Mutating a helical minibinder against Mediator subunit 4

The target is subunit 4 of the Mediator complex, which links transcription factors to RNA polymerase II. The sequence used here is from an insect and may be only part of the protein. The binding site is a helical surface with leucines and isoleucines flanked by charged side chains, and the binder, 82 residues long, meets it mainly with its first two helices.

Target sequence: MSSQISTKEKLLYIIDDIELICKEIIENAIAPKSAKLSGPEYSQLTDLLVAKDNELKETLNLASEQAHINKKLDILKAEVDRQDQDINHLQKQLKEAEQILSTAIYQANQKLQSIARANRRPVSSEELIKFAHRISASNAICAP

Starting binder: MDPIDIAIEVLVSILKAIESAIEKSKNPDDKDIYMRLAKKISRIFNDLSKELEKSGNNDDDDSDKYKAIILAFAKEVESLIK

Predicted starting complex, target first:
């Protein structure tokens, strides 16, 4: 399983390492001559400190790059949200168009049924007059 | 160059890098982490000063020099973190 230490936690660990190295450098500087590190050992401490300084600065640059990536991610999330709003708007328009078409189909079917009824029976003149009155009243009702 | 001088210069360089990171940071959470790092550096300076004082109960003039340098950078850290 790979390490999951965040870049920011890594910065804290590097600073702790730098603290320890600095303390060893100071302790060696004030130590009695019999307890002092050799020249190469002391030089190793300073080289390690410089390496940790470089590591810290690289890690700070990585944190800056991660902040940049997170900003891009936020922009992409906002674009997805905008596209979702567009989809919702289109769905609403399609629903409205469906309702208009359903009303038109209903009205066309009413006309076809009226034509079919008139064609099925011969009608007396009195029935024609009654039918005309019914059509006139029905037109007033069918207004939306 | 004296290894103590190198250590102090590294700590100063790190503090300046942290100052730059704080200034560039727009995210409060990132800024808080960098402020914690600056506080750790300040603590390191203070601990080093105390270590030099323990040994500086003697004739060593270099201890006073390093104390002055450490105090100057502790003041710089204070201005950063306010």
């Amino acid at each position: 399983m790979s390490s999951q230490i965040s870049t920011k936690e890594k910065l804290l660990y590097i600073i702790d390492d730098i603290e320890l190295i600095c303390k060893e450098i100071i302790e060696n500087a004030i130590a009695p001559k019999s307890a002092k590190l050799s020249g190469p050992e002391y030089s190793q401490l300073t080289d390690l400190l410089v390496a940790k300084d470089n590591e810290l600065k690289e890690t700070l640059n990585l944190a800056s790059e991660q902040a940049h990536i997170n900003k891009k991610l936020d922009i992409l999330k906002a674009e997805v949200d905008r596209q979702d709003q567009d989809i919702n708007h289109l769905q609403k328009q399609l629903k409205e168009a469906e309702q208009i078409l359903s009303t038109a189909i209903y009205q066309a079917n009413q006309k076809l049924q009226s034509i079919a009824r008139a064609n099925r029976r011969p009608v007396s003149s009195e029935e024609l007059i009654k039918f005309a009155h019914r059509i006139s009243a029905s037109n007033a009702i069918c207004a939306p | 160059m004296d290894p103590i001088d190198i250590a102090i210069e590294v700590l100063v360089s790190i503090l300046k890098a942290i100052e730059s990171a704080i200034e560039k940071s727009k995210n409060p959470d990132d800024k808080d982490i960098y402020m914690r790092l600056a506080k750790k550096i300040s603590r390191i300076f203070n601990d080093l000063s105390k270590e030099l004082e323990k040994s500086g109960n003697n004739d060593d003039d270099d201890s006073d020099k390093y104390k002055a340098i450490i105090l100057a950078f502790a003041k710089e850290v204070e201005s950063l973190i306010k």

Every structure and outcome below is a computed prediction, and none has been tested experimentally. Each design is made from the running best and compared with it.

The first design carries Pro3Asn, in the binder's N-terminal loop, and predicted affinity falls. Proline lies against the target's Tyr42 and Thr46, while asparagine keeps only Tyr42. Small gains appear elsewhere, but giving up a contact here without a hydrogen bond in return may cost more.

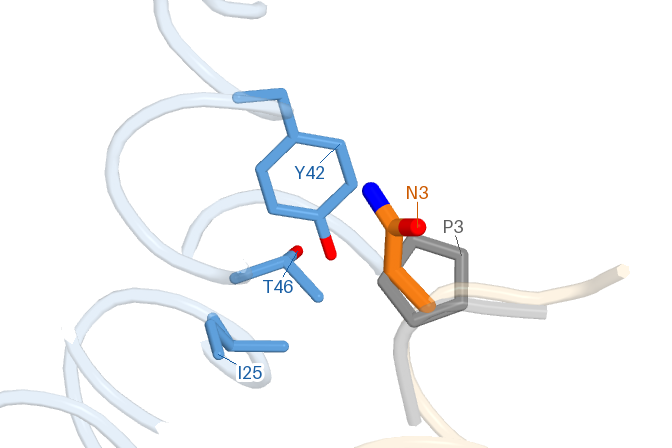
Pro3Asn near target Ile25, Tyr42 and Thr46, with the old side chain gray, the new one orange and target residues blue. In every panel, a dashed line is a polar contact in that particular model; the discussion ignores those that don't recur across predictions.

Lys40Ala, in helix 2, is predicted to be very harmful. The lysine rests its hydrocarbon stem on the target's Leu12 and Ile15 and forms a salt bridge with Asp16. Alanine has neither the reach nor the charge, which probably explains why the binder can no longer be placed reliably.

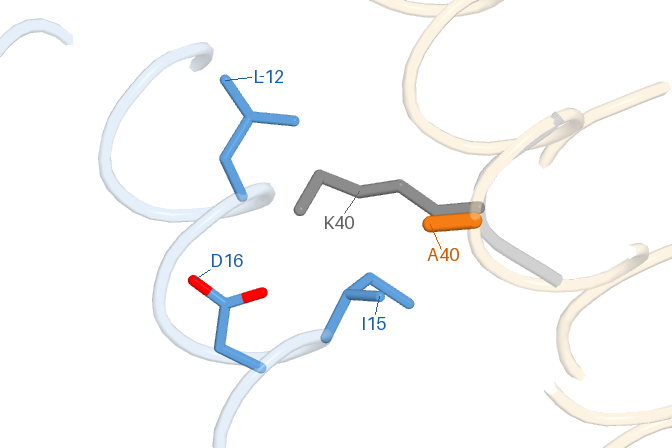
Lys40Ala with target Leu12, Ile15 and Asp16.

With Val10Leu, in helix 1, predicted affinity falls sharply. Valine fits against the target's Leu49 and Asp53. The leucine design has no dependable binding pose, so it is only a guess that the longer side chain crowds this spot.

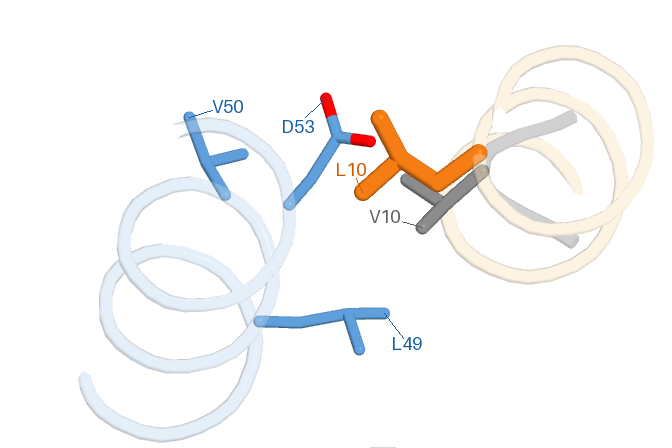
Val10Leu with target Leu49, Val50 and Asp53.

The next design, Ile44Met in helix 2, is predicted to bind far more weakly. Isoleucine lies along the target's Glu19, and with methionine the arrangement of the complex becomes uncertain. Both are hydrophobic, so the compact, branched shape may be what matters.

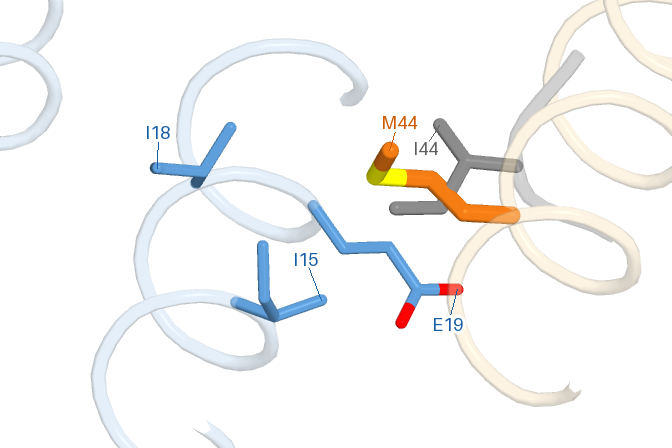
Ile44Met with target Ile15, Ile18 and Glu19.

Val10Thr brings a large drop in predicted affinity. Threonine is nearly the same shape as valine, with a hydroxyl replacing a methyl, and it touches the same target residues, Leu49 and Asp53. The contacts do not explain this result.

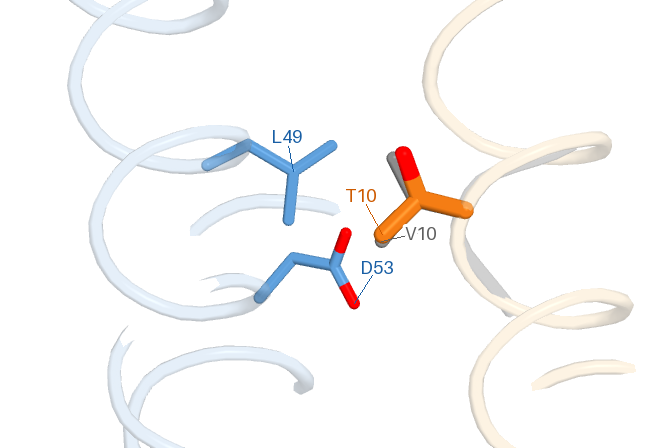
Val10Thr with target Leu49 and Asp53.

At the same position, Val10Met is predicted to be strongly harmful. Methionine keeps the target's Leu49 and Asp53 and also reaches Val50. The extra contact does not pay off, perhaps because a long side chain keeps the helices from settling together.

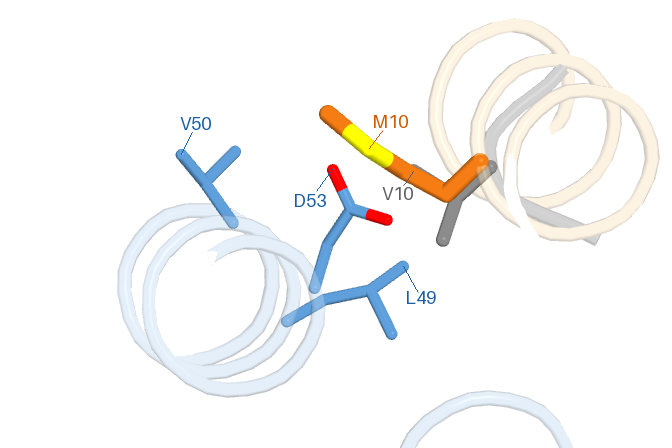
Val10Met with target Leu49, Val50 and Asp53.

Combining Leu37Lys and Lys40Thr in helix 2 gives a design predicted to bind much more weakly. Leu37 normally covers the target's Leu11 and Leu12, an awkward place for a charge, and threonine cannot replace the salt bridge from Lys40 to the target's Asp16. No trustworthy pose emerges, and either mutation could be responsible.

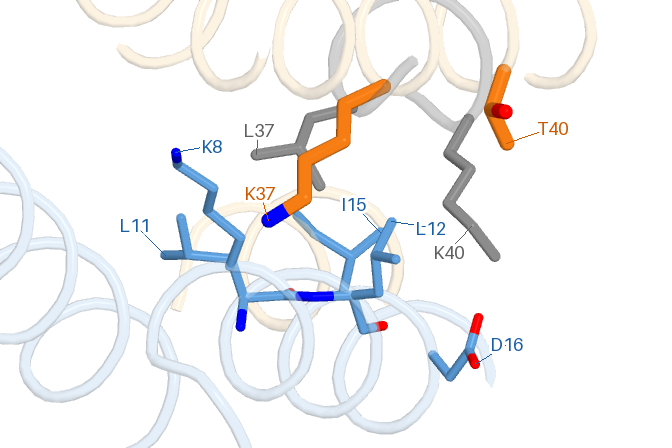
Leu37Lys and Lys40Thr laid onto the earlier design's pose, with target Lys8, Leu11, Leu12, Ile15 and Asp16.

Predicted affinity falls steeply with Ile33Pro, also in helix 2. Isoleucine leans on the target's Lys8, whereas the proline design has no well-defined position on the target. Proline lacks the backbone NH used for helical hydrogen bonding, so it may distort the helix as well.

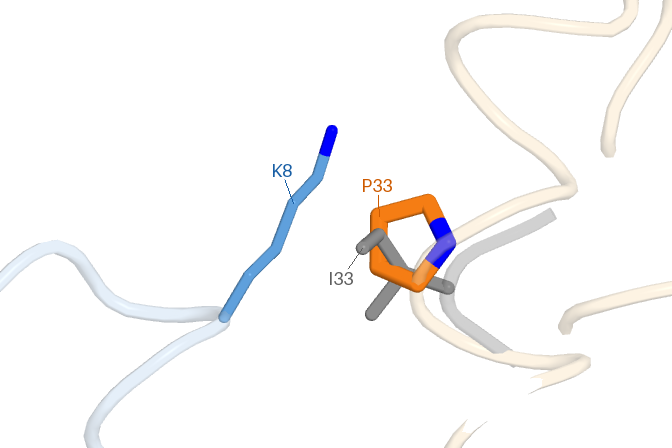
Ile33Pro with target Lys8.

Lys40Leu together with Leu52Phe, both in helix 2, is predicted to do considerable harm. Leucine could in principle cover the target's Leu12 and Ile15, but it cannot pair with Asp16. Leu52 has no consistent target contact, though a ring there might disturb the binder itself. The pose becomes unreliable, and the two effects cannot be separated.

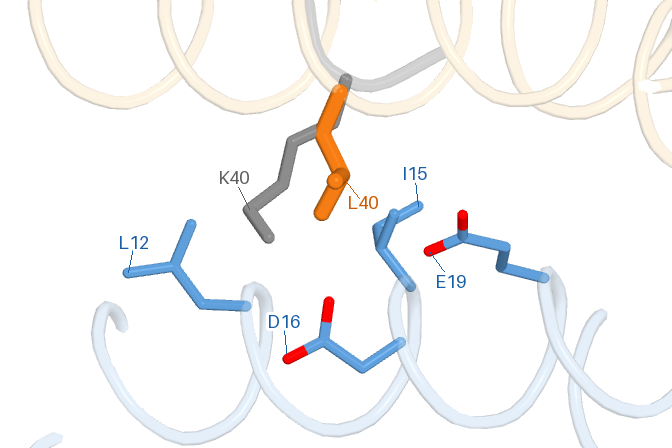
Lys40Leu laid onto the earlier design's pose, with target Leu12, Ile15, Asp16 and Glu19.

With Ala7Met and Ile14Thr, both in helix 1, predicted affinity rises. Alanine only grazes the target's Cys22 and Leu49, while methionine nestles among Cys22, Ile25, Ile26 and Leu49, apparently filling a hydrophobic hollow. Thr14 gives up isoleucine's contact with the target's Ile18, keeps Leu56 and hydrogen bonds to Asp53, as the binder's Ser13 now does too. Both mutations make chemical sense, but neither is tested alone, so the credit belongs to the pair. This design becomes the running best.

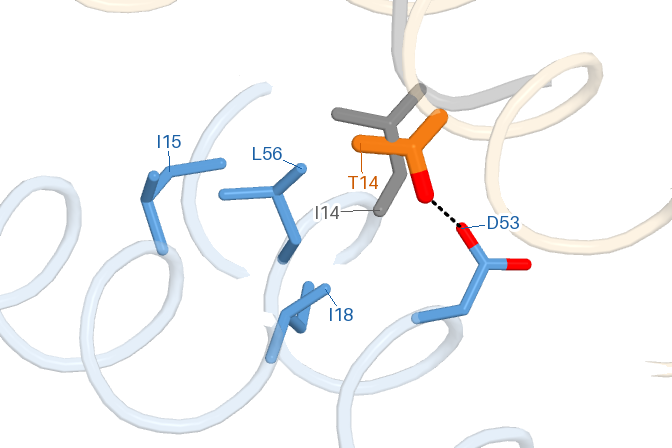
Ile14Thr with target Ile15, Ile18, Asp53 and Leu56.

Ile6Pro and Ser13Arg, made together in helix 1, are predicted to weaken binding greatly. Proline loses isoleucine's contact with the target's Thr46. Serine hydrogen bonds to the target's Asp53 and Lys57, and arginine replaces those bonds with a positive charge close to Lys57. Lost packing, helix distortion and repulsion could all contribute.

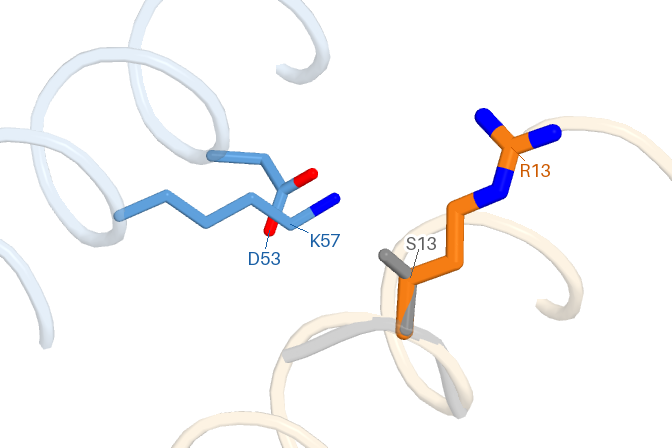
Ser13Arg with target Asp53 and Lys57.

Ile4Phe, in the N-terminal loop, lowers predicted affinity. Isoleucine touches the target's Ile26 and Ala29, but phenylalanine retains only Ile26. The flat ring seems to fit this edge of the site less well.

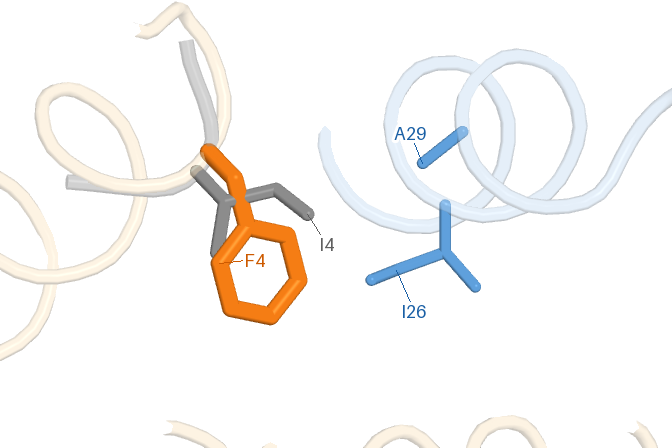
Ile4Phe with target Ile26 and Ala29.

The Met7Phe design is predicted to bind far more weakly. The ring still meets the target's Cys22, Ile25 and Leu49 but misses Ile26, and the binder's Pro3 and Leu48 lose contact with Thr46 and Cys22, respectively. A flexible chain probably follows this hollow better than a rigid ring.

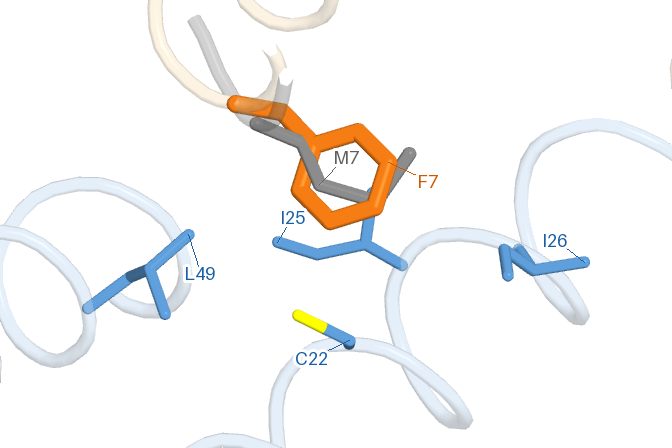
Met7Phe with target Cys22, Ile25, Ile26 and Leu49.

Val10Thr, now made alongside Met7 and Thr14, is predicted to be harmless. Threonine keeps the target's Leu49 and Asp53 and drops the Val50 contact that valine makes in this background. The same mutation was predicted to be very costly in the starting binder, so the improved helix 1 may leave more margin for it. With no predicted gain, valine stays.

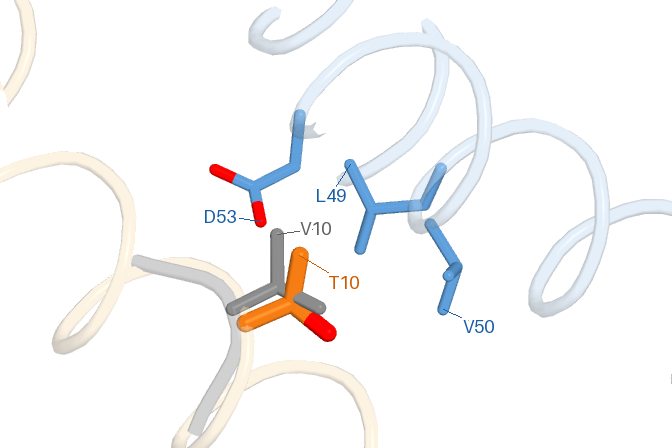
Val10Thr with target Leu49, Val50 and Asp53.

Predicted affinity falls with Ile18Met, further along helix 1. Isoleucine sits against the target's Leu56, and methionine touches Leu60 instead. That swap of partners suggests the shorter, branched side chain is better seated.

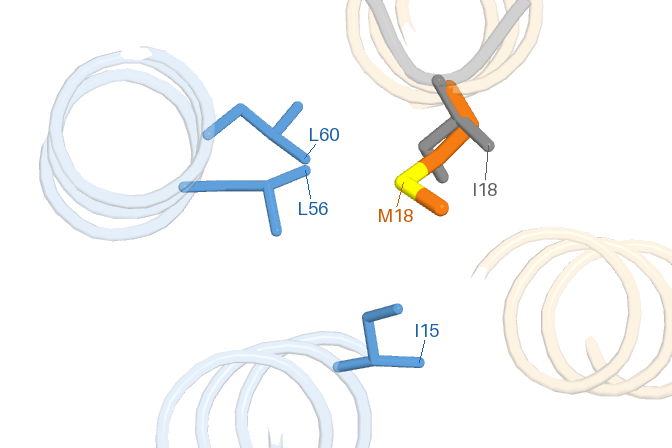
Ile18Met with target Ile15, Leu56 and Leu60.

Pro3Asn, repeated on the running best, is predicted to be helpful. Asparagine again keeps the target's Tyr42 and loses Thr46, but this time there is also a backbone hydrogen bond to Tyr42. Helix 2 gains contacts with the target's Leu12, Cys22 and Ile30, and the binder's Asp47 is no longer close to the like-charged Glu19. These changes may outweigh the loss of the Ser13 bond to the target's Asp53 and the Thr14 contact with Leu56. The mutation is carried forward, with the opposite outcome to the one it had in the starting binder.

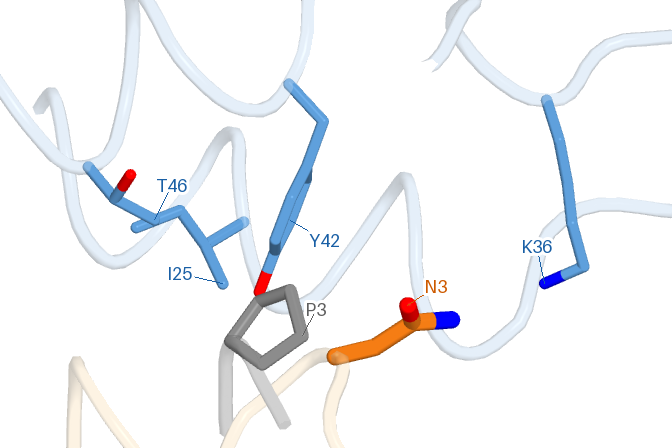
Pro3Asn with target Ile25, Lys36, Tyr42 and Thr46.

Ala17Ser in helix 1 with Lys40Arg in helix 2 leaves predicted affinity about the same. Serine touches the target's Lys57 just as alanine does. Lys40 by now contacts the target's Ile15 and forms salt bridges with both Asp16 and Glu19, and arginine preserves all of this while also lying against Glu19. Both swaps look conservative, and neither is kept.

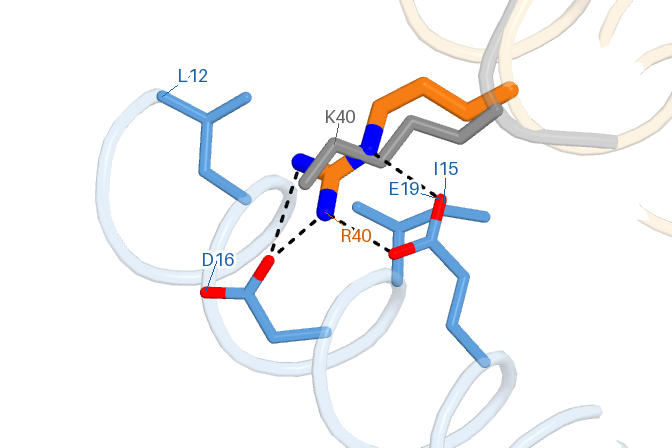
Lys40Arg with target Leu12, Ile15, Asp16 and Glu19.

Ala21Tyr, in helix 1, is predicted to be severely harmful. Alanine only brushes the target's Leu60, while tyrosine spreads over Leu60, Asn61 and Ser64. Elsewhere some contacts appear, but the Asn3 hydrogen bond to the target's Tyr42 disappears, as do helix 2 contacts from Arg36 and Ile44. The bulky ring may shift the whole binder.

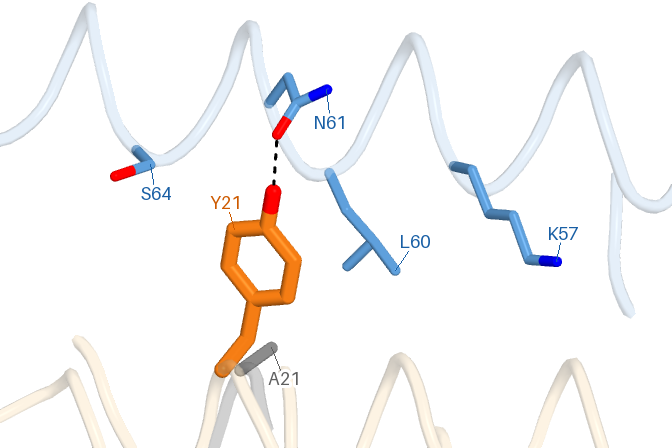
Ala21Tyr with target Lys57, Leu60, Asn61 and Ser64.

Pairing Ser25Glu with Lys40Arg makes little difference to predicted affinity. Binder position 25, in the loop after helix 1, has no lasting target contact with either side chain. Arg40 again pairs with the target's Asp16 and Glu19, consistent with either long, positive residue serving here. The running best is unchanged.

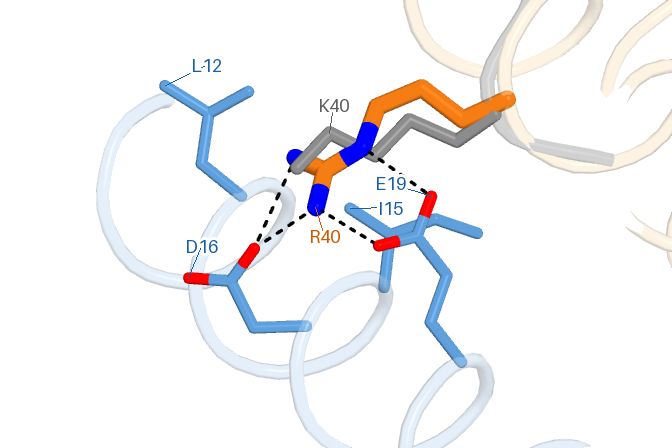
Lys40Arg with target Leu12, Ile15, Asp16 and Glu19.

The best design overall carries Pro3Asn, Ala7Met and Ile14Thr. It is predicted to bind more tightly than the starting binder, with a confidently modelled interface.

Final binder: MDNIDIMIEVLVSTLKAIESAIEKSKNPDDKDIYMRLAKKISRIFNDLSKELEKSGNNDDDDSDKYKAIILAFAKEVESLIK

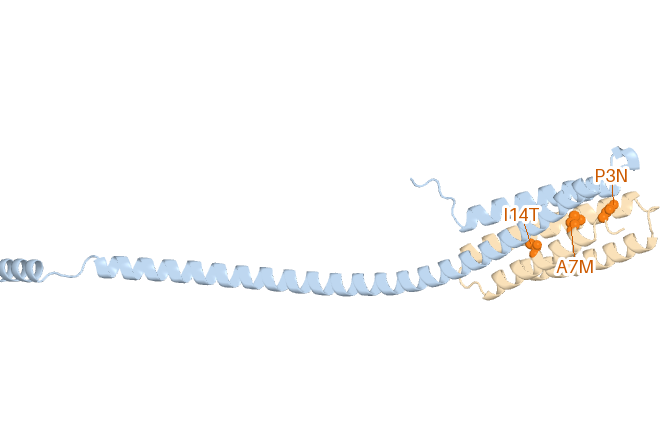
The whole final complex, with the target pale blue, the binder pale orange and side chains that differ from the start as orange spheres.

For this target, the predictions favor close-fitting hydrophobic side chains supported by well-placed polar ones. On binder helix 1, that means a flexible Met7 among the target's Cys22, Ile25, Ile26 and Leu49, a valine-sized residue at 10, small hydrogen-bonding residues at 13 and 14 facing Lys57 and Asp53, and Ile18 against Leu56. On helix 2, Ile33, Leu37 and Ile44 supply packing, while position 40 needs lysine or arginine to meet the target's Asp16 and Glu19. In the binder's N-terminal loop, Asn3 is favored beside the target's Tyr42, but only in the background containing Met7 and Thr14.

The predictions argue against aromatic rings at binder positions 4, 7 and 21, longer side chains at 10, methionine at 18 or 44, proline in the contact helices and removal of the charge at 40. A positive charge facing the target's Lys57 is also suspect, although it appears only alongside another mutation. Extra contacts alone do not guarantee tighter predicted binding, and a mutation that fares poorly in one background can be worth retesting in another.